# Tuning an antibody Fv against a PglD N-terminal domain-containing protein

The starting design is an antibody Fv that sits mostly on loops of its target, a PglD N-terminal domain-containing protein from Acinetobacter parvus.

Target sequence: MHLQAIVAVGNNALRLQWQQTVLGLGIELTSVIHPHSMISPTAQIGLGVSVMAGCIISRKTVINDGVILNIGALLDHDVVIEQFAHLSVGVKVAGGQTIAAHSFLEVGTCILH

Starting design: VH: QVQLVQSGAEVKKPGSSVKVSCKASGYTSTNSLDHWVRQAPGQGLEWIGWIYHGNRQTEYNEKFKGKATITADESTNTAYMELSSLRSEDTAVYYCARNDGGDGIAYWGQGTLVTVSS VL: DIQMTQSPSTLSASVGDRVTITCRSSQSVINFNRINYLEWYQQKPGKAPKLLIYKASNLQSGVPARFSGSGSGTEFTLTISSLQPDDFATYYCFQLYWLPATFGQGTKVEVK

Co-folded model of the target and the binder:
Amino acid sequence: MHLQAIVAVGNNALRLQWQQTVLGLGIELTSVIHPHSMISPTAQIGLGVSVMAGCIISRKTVINDGVILNIGALLDHDVVIEQFAHLSVGVKVAGGQTIAAHSFLEVGTCILH
Amino acid sequence: QVQLVQSGAEVKKPGSSVKVSCKASGYTSTNSLDHWVRQAPGQGLEWIGWIYHGNRQTEYNEKFKGKATITADESTNTAYMELSSLRSEDTAVYYCARNDGGDGIAYWGQGTLVTVSS
Amino acid sequence: DIQMTQSPSTLSASVGDRVTITCRSSQSVINFNRINYLEWYQQKPGKAPKLLIYKASNLQSGVPARFSGSGSGTEFTLTISSLQPDDFATYYCFQLYWLPATFGQGTKVEVK
């Protein structure tokens, strides 16, 4: 039996700490994707990622390890979400943008070109 | 090309505060990430924290929480770091540095020497 | 905190020498796509650090081809294939995969 885990804590520092603990125990991280999200076949989803309901992840977008995409986050093409970022409810990111590692984007934030 | 220009050297008394500025010129973006790094005399580099210009969110090395406060002014594309309750151990060169695309910290300010004399 | 340990701390070398510097991280800095979030910086006295290598092995624009980076996970190497006079400096590895971001203690490359 191959144990896998997900850390679903919204706080970035706590999520990082718990993911380090889980990995230190030799437990593999997995990702959870809500069935009512839409993810392009060319998008890439890392480990320990949570994708909540209503998210749209467009072509060639990369979601790095430990990211939370909260309800209704909308990511255009060629976006990069670096590790352990948390995009809260309704965040919108324009194409080609990179969201910094460990950042927290508040509800409804729009990242423009 | 992005250029980062920091405010000039400061000589401060213990217990005072100092605010170092870091103005970016050339290409500018609200999605830029500015790091602050210190180097005490004869010592290595030490990461203080960073600010994300998209929403002015900060992250700090725990060692510097309560000591350093990082802020930014998006209208002038300038980041700031304030050091409070200065002690002689805070004497160092302080650098700002910018990451614009996740491919490393390519742009560095010239450094600001802060000297705390007792 | 992730500890970044460089070896050696000081290295004496002559122009033309092949120089290798190692960096060990206390935790892996590789992501799901096998990208290593490890950078190398050069610093000369009185100057700001200069980015040499990002993502373990990518040469930053404008950096001479004699510099190269290798390694994966927890062990990394910076190599200077033929040391030049301009290369006498202090070198730092750096990671930002985990917080806090951390530098290695530095490796000073000095004239033999």
């Amino acid at each position: 039996m191959h144990l896998q885990a997900i850390v679903a804590v919204g706080n970035n520092a706590l999520r990082l700490q718990w993911q380090q603990t889980v990995l230190g125990l030799g437990i593999e991280l997995t990702s959870v994707i809500h069935p009512h999200s839409m993810i392009s076949p060319t998008a890439q989803i890392g480990l320990g990622v949570s994708v909540m309901a209503g998210c749209i992840i467009s072509r060639k977008t990369v979601i790095n390890d430990g990211v939370i995409l909260n309800i209704g986050a909308l990511l255009d093409h060629d976006v990069v979400i670096e590790q352990f970022a948390h995009l809260s409810v309704g965040v919108k990111v324009a194409g080609g943008q990179t969201i910094a590692a460990h950042s927290f984007l508040e509800v409804g934030t729009c990242i423009l070109h | 090309q992005v250029q980062l220009v920091q405010s000039g050297a400061e000589v401060k008394k213990p217990g005072s505060s100092v605010k170092v500025s870091c103005k970016a010129s050339g290409y500018t973006s609200t999605n830029s990430l500015d790091h602050w790094v210190r180097q005490a005399p004869g010592q290595g580099l030490e990461w203080i924290g960073w600010i994300y210009h998209g929403n002015r969110q900060t992250e700090y090395n725990e060692k510097f929480k309560g000591k350093a406060t990082i802020t930014a002014d998006e209208s002038t594309n300038t980041a700031y770091m304030e050091l409070s309750s200065l002690r002689s151990e805070d004497t160092a060169v302080y650098y700002c540095a910018r990451n614009d695309g996740g491919d490393g910290i390519a742009y560095w300010g010239q450094g600001t020497l802060v000297t705390v004399s007792s | 905190d992730i500890q970044m340990t460089q070896s050696p701390s000081t290295l004496s070398a002559s122009v033309g020498d092949r120089v290798t510097i190692t960096c060990r991280s206390s935790q892996s800095v590789i992501n799901f796509n096998r990208i290593n979030y490890l950078e190398w910086y050069q610093q000369k006295p009185g100057k700001a650090p200069k980015l040499l290598i990002y993502k373990a092995s990518n040469l930053q624009s404008g950096v001479p081809a004699r510099f190269s980076g290798s390694g994966s996970g927890t062990e990394f190497t910076l190599t200077i294939s033929s040391l030049q006079p301009d290369d006498f400096a202090t070198y730092y590895c750096f990671q930002l995969y985990w917080l806090p971001a951390t530098f290695g203690q530095g490796t000073k490359v000095e004239v033999k």

Numbering is sequential along each chain, and binder residues are marked VH or VL. CDR-L1 lies across target Q44 to L47 and V62 to D65, while CDR-L3 reaches target Q83, F84, H102 and the helix carrying L16 and Q20. CDR-H1 and CDR-H2 cover the target stretch from Q97 to L105.

Every effect below comes from comparing predicted interfaces, so structures and outcomes alike are computed, not measured. Each candidate is compared with the baseline, meaning the best design so far.

## CDR-L3 and CDR-L1

The first candidate is VL A101Y, at a CDR-L3 alanine with no steady target contact. The prediction is that this swap may make the binder more potent, and it becomes the baseline. The tyrosine lies against target H102, probably filling space that a methyl group cannot reach. That seems to outweigh the loss of contact between VH Y52 and target L105.

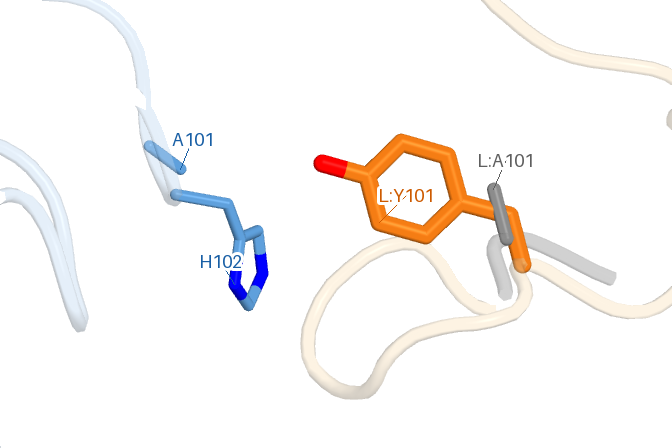
VL A101Y near target A101 and H102, with the old side chain gray, the new one orange and target residues blue. The close-ups each come from a single predicted structure, whose polar contacts are dashed; the text follows the consensus of the predictions, so the two can differ.

Next is VL Y97F. This tyrosine hydrogen-bonds to target D65, rests against Q83 and F84, and uses its backbone to bond with Q83 and H102. Predicted affinity drops sharply, so the baseline stays. The variant has no reliable pose to inspect. Phenylalanine lacks the hydroxyl that pairs with target D65, which may matter in this particular background.

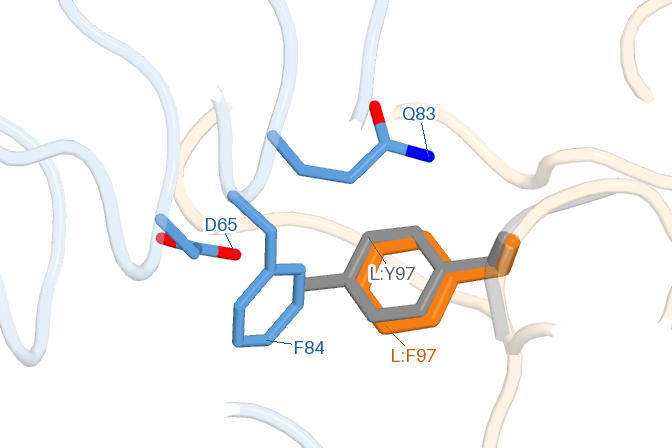
VL Y97F laid onto the earlier design's pose, with target D65, Q83 and F84.

VL N31Y replaces a CDR-L1 asparagine that hydrogen-bonds to target N64. Introducing it greatly lowers predicted affinity, and it is dropped. The model cannot place this variant with confidence. A bulky ring probably fits poorly where a short amide meets another amide.

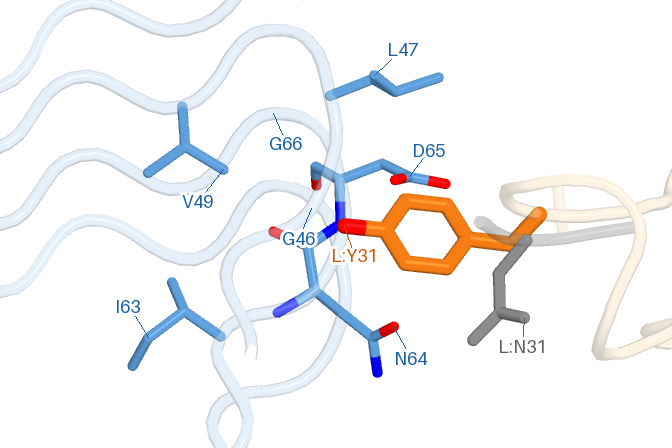
VL N31Y laid onto the earlier design's pose, among target residues including L47, N64 and D65.

VL N33T changes a nearby asparagine, which hydrogen-bonds to target Q44. Versus the baseline, this variant is predicted to be a much weaker binder and is set aside. Its placement is uncertain, but threonine is shorter and branches close to the backbone, so it may fail to reach target Q44 or may disturb the loop.

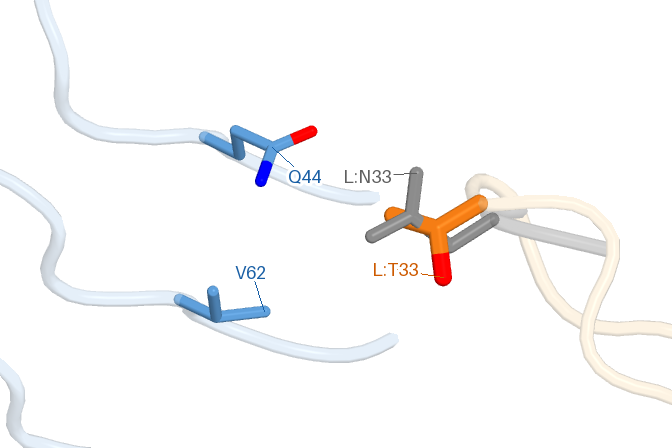
VL N33T beside target Q44 and V62.

VL Y37F removes the hydroxyl from a tyrosine that hydrogen-bonds to target N64 and E82. The modelled interface is far less stable, so the tyrosine stays. No dependable pose emerges. Since the ring is preserved, the likely cost is leaving those polar target side chains without their partner.

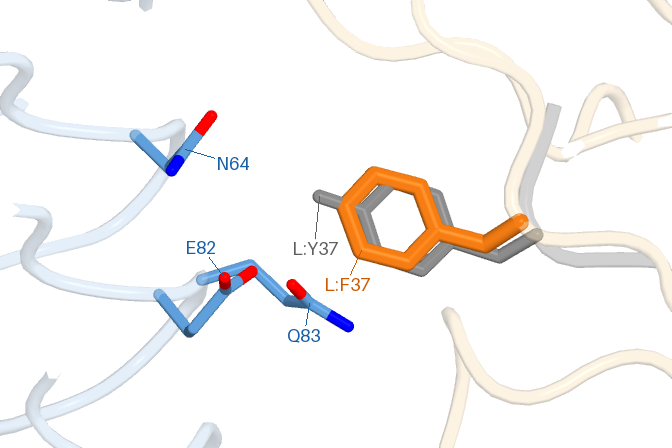
VL Y37F with target N64, E82 and Q83.

Back in CDR-L3, VL W98Q replaces a tryptophan lying against target F84 and the helix residues L16, Q20 and L23. Predicted binding strength seems far below the baseline's, and the swap is discarded. There is no settled pose, but a flexible polar side chain is presumably a poor substitute for a broad ring on this largely hydrophobic patch.

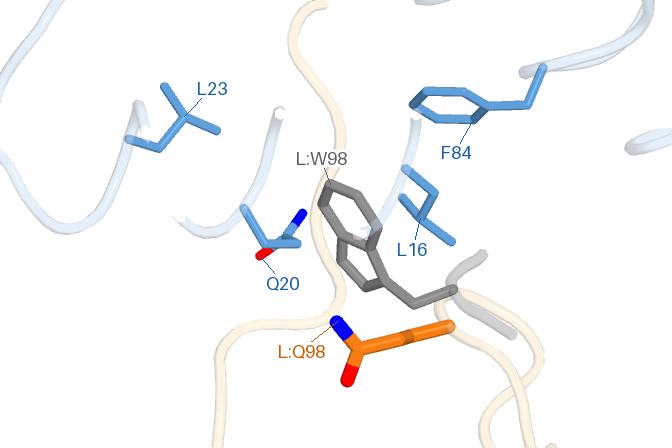
VL W98Q facing target L16, Q20, L23 and F84.

VL N31K returns to the asparagine that bonds with target N64. The model suggests it may make the binder far less potent, so the baseline holds. Again the pose is unresolved. Lysine might be expected to suit nearby target D65, but this result and the tyrosine one together suggest that the site prefers a compact hydrogen-bonding group.

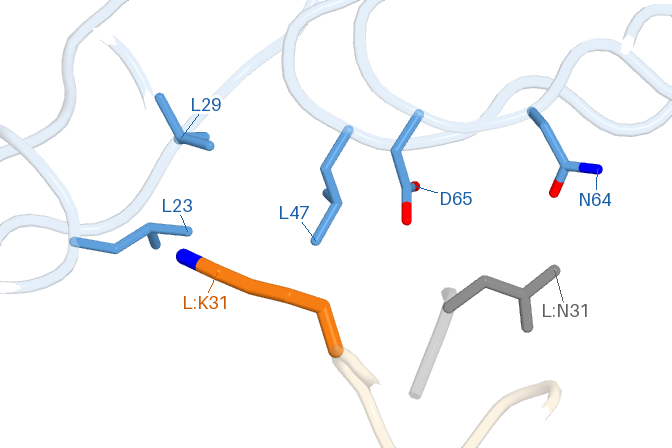
VL N31K laid onto the earlier design's pose, with target residues including L47, N64 and D65.

VL W98S puts a small side chain in place of the tryptophan covering target L16, Q20, L23 and F84. Computed affinity falls steeply, and the tryptophan is retained. This variant also lacks a trustworthy pose. Serine and glutamine both give up a large nonpolar surface, which is the likeliest shared explanation.

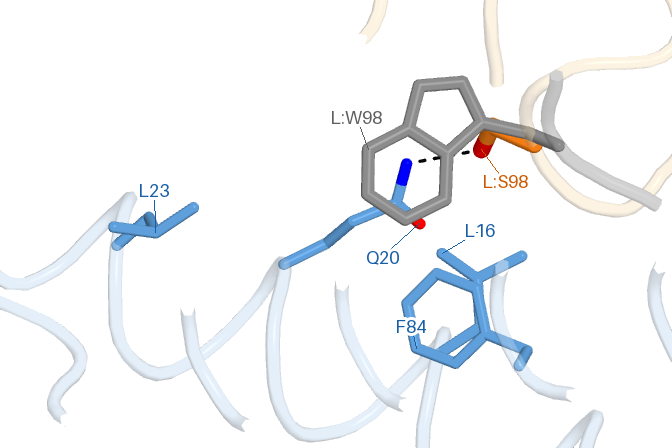
VL W98S facing target L16, Q20, L23 and F84.

## CDR-L2 and CDR-L3

VL N58T alters a CDR-L2 residue that has no steady contact with the target. Introducing it raises predicted affinity, and it joins VL A101Y in the baseline. The threonine makes no steady contact either. Elsewhere, VL Q27 gains a hydrogen bond to target Q20, and VH W50 loses contact with target H102. The effect may be indirect, as the local contacts do not explain it.

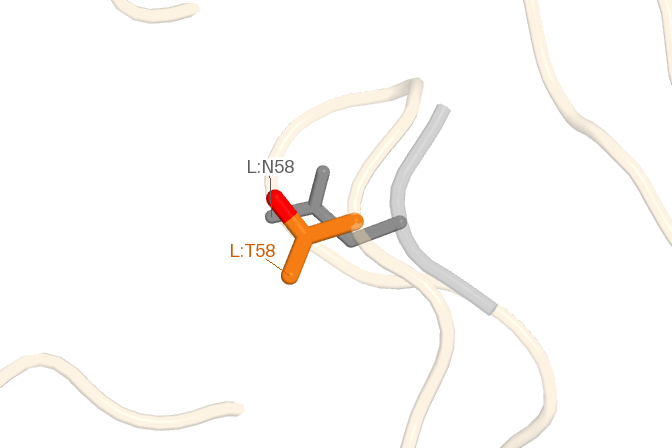
VL N58T, with no target residue close enough to be drawn.

VL Y101L swaps out the tyrosine introduced earlier, which rests on target H102. Against the baseline, the variant is probably a far weaker binder in the prediction, so tyrosine stays. The model finds no convincing pose. With tyrosine ahead of both alanine and leucine, a flat aromatic face or its longer reach seems to suit the histidine.

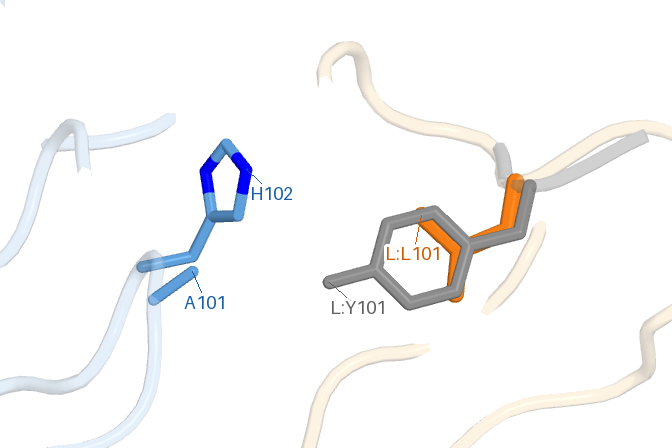
VL Y101L near target A101 and H102.

## CDR-H3 and CDR-H2

VH G101P changes a CDR-H3 glycine that only grazes target T98. The modelled interface is plausibly more stable, and the swap is carried forward. Proline sits against target T98 and A100, and VH Y52 gains a hydrogen bond to the backbone of target A100, although VL Y37 loses its bond to target N64. The ring probably helps by adding nonpolar contact and stiffening the loop.

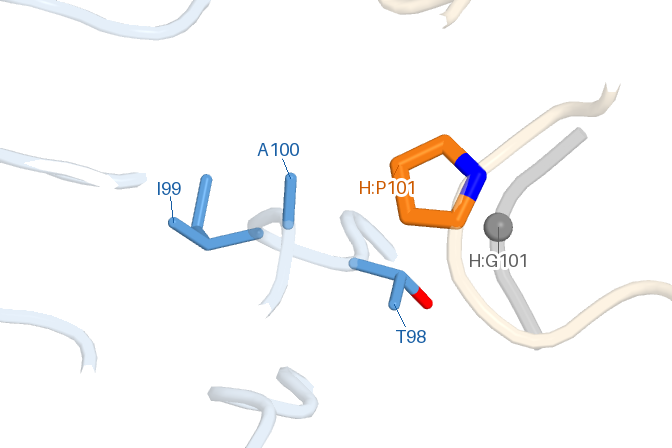
VH G101P beside target T98, I99 and A100.

VH G54L adds a side chain at a CDR-H2 position with no steady target contact. Predicted binding strength seems higher than the baseline's, so this swap is kept too. The leucine reaches target I111, and burying these two hydrophobic side chains together is the likely benefit.

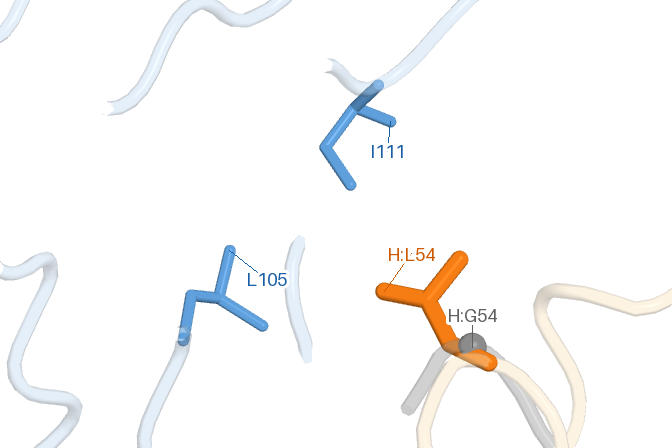
VH G54L near target L105 and I111.

## Loops of both chains

VL F32L changes a CDR-L1 phenylalanine nestled among target Q44, I45, G46, L47, V62, N64 and D65, with its backbone hydrogen-bonded to D65. By the prediction, it may leave the binder less potent, and it is not kept. Leucine touches only target G46, and the backbone bond disappears. Hydrophobicity alone seems insufficient here, and the ring's size and shape probably matter.

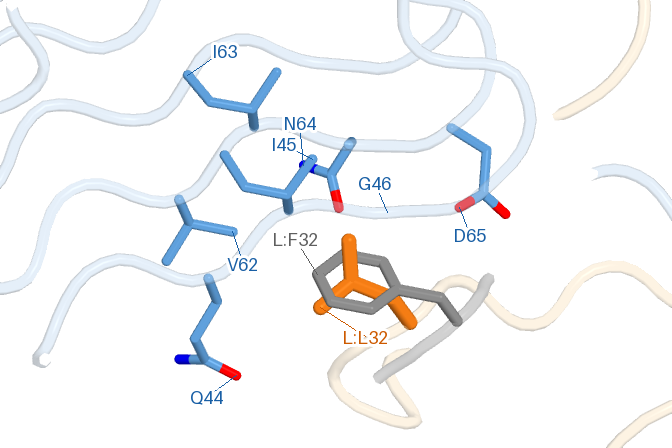
VL F32L among target residues including Q44, I45, G46, V62, N64 and D65.

VH N55L replaces a CDR-H2 asparagine that hydrogen-bonds to the backbone of target F104. Predicted affinity is about level, so the baseline is unchanged. Leucine trades that bond for contact with target L105, while VH Q57 loses its bond to the target H102 backbone and its contact with S103. The gain and losses appear to cancel.

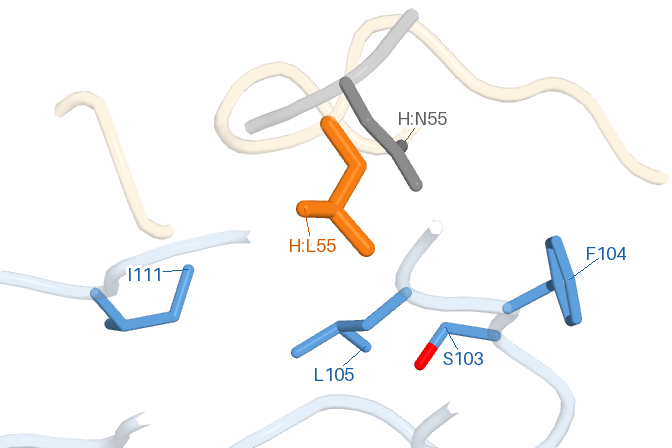
VH N55L alongside target S103, F104, L105 and I111.

VL Y97F now comes up on the updated baseline, where the tyrosine still bonds to target D65, Q83 and H102 and lies against Q83 and F84. Introducing it leaves predicted affinity about the same, and the baseline stands. Phenylalanine keeps the packing and the backbone bond to target H102, but loses the bonds to D65 and Q83. The contrast with its earlier large loss suggests that the swaps adopted since then make the interface less dependent on this hydroxyl, though none can be singled out.

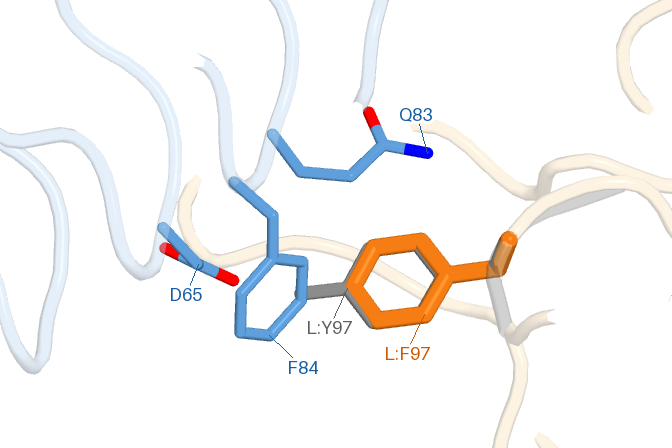
VL Y97F with target D65, Q83 and F84.

## The whole interface

The best design carries VL A101Y+N58T and VH G101P+G54L. It is predicted to bind far better than the starting design, with a confidently modelled interface.

Final design: VH: QVQLVQSGAEVKKPGSSVKVSCKASGYTSTNSLDHWVRQAPGQGLEWIGWIYHLNRQTEYNEKFKGKATITADESTNTAYMELSSLRSEDTAVYYCARNDPGDGIAYWGQGTLVTVSS VL: DIQMTQSPSTLSASVGDRVTITCRSSQSVINFNRINYLEWYQQKPGKAPKLLIYKASTLQSGVPARFSGSGSGTEFTLTISSLQPDDFATYYCFQLYWLPYTFGQGTKVEVK

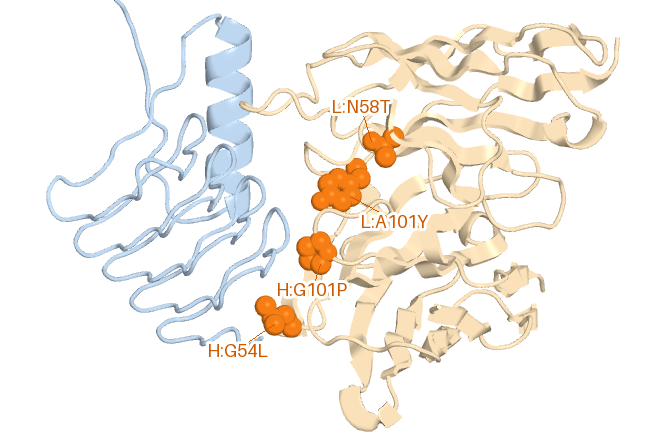
The whole final complex, with the target pale blue, the binder pale orange and side chains that differ from the start as orange spheres.

## What this target wants

The predictions favor aromatic side chains at three light-chain sites: VL F32 between the target loops around G46 and N64, VL W98 on the target helix and F84, and VL Y101 against target H102. Around them, they favor short amides at VL N31 and N33 for target N64 and Q44, and the VL Y37 hydroxyl for target E82. Tyrosine is the safer choice at VL 97, since phenylalanine holds up in only one of two backgrounds.

On the heavy chain, they favor nonpolar side chains in place of two glycines, with VH P101 against target T98 and A100, and VH L54 against target I111. VH 55 accepts asparagine or leucine, and threonine is preferred at VL 58 for reasons that remain unclear.

The swaps to avoid, by these predictions, are leucine at VL 32 or 101, smaller polar residues at VL 98, long or bulky ones at VL 31, threonine at VL 33, and phenylalanine at VL 37.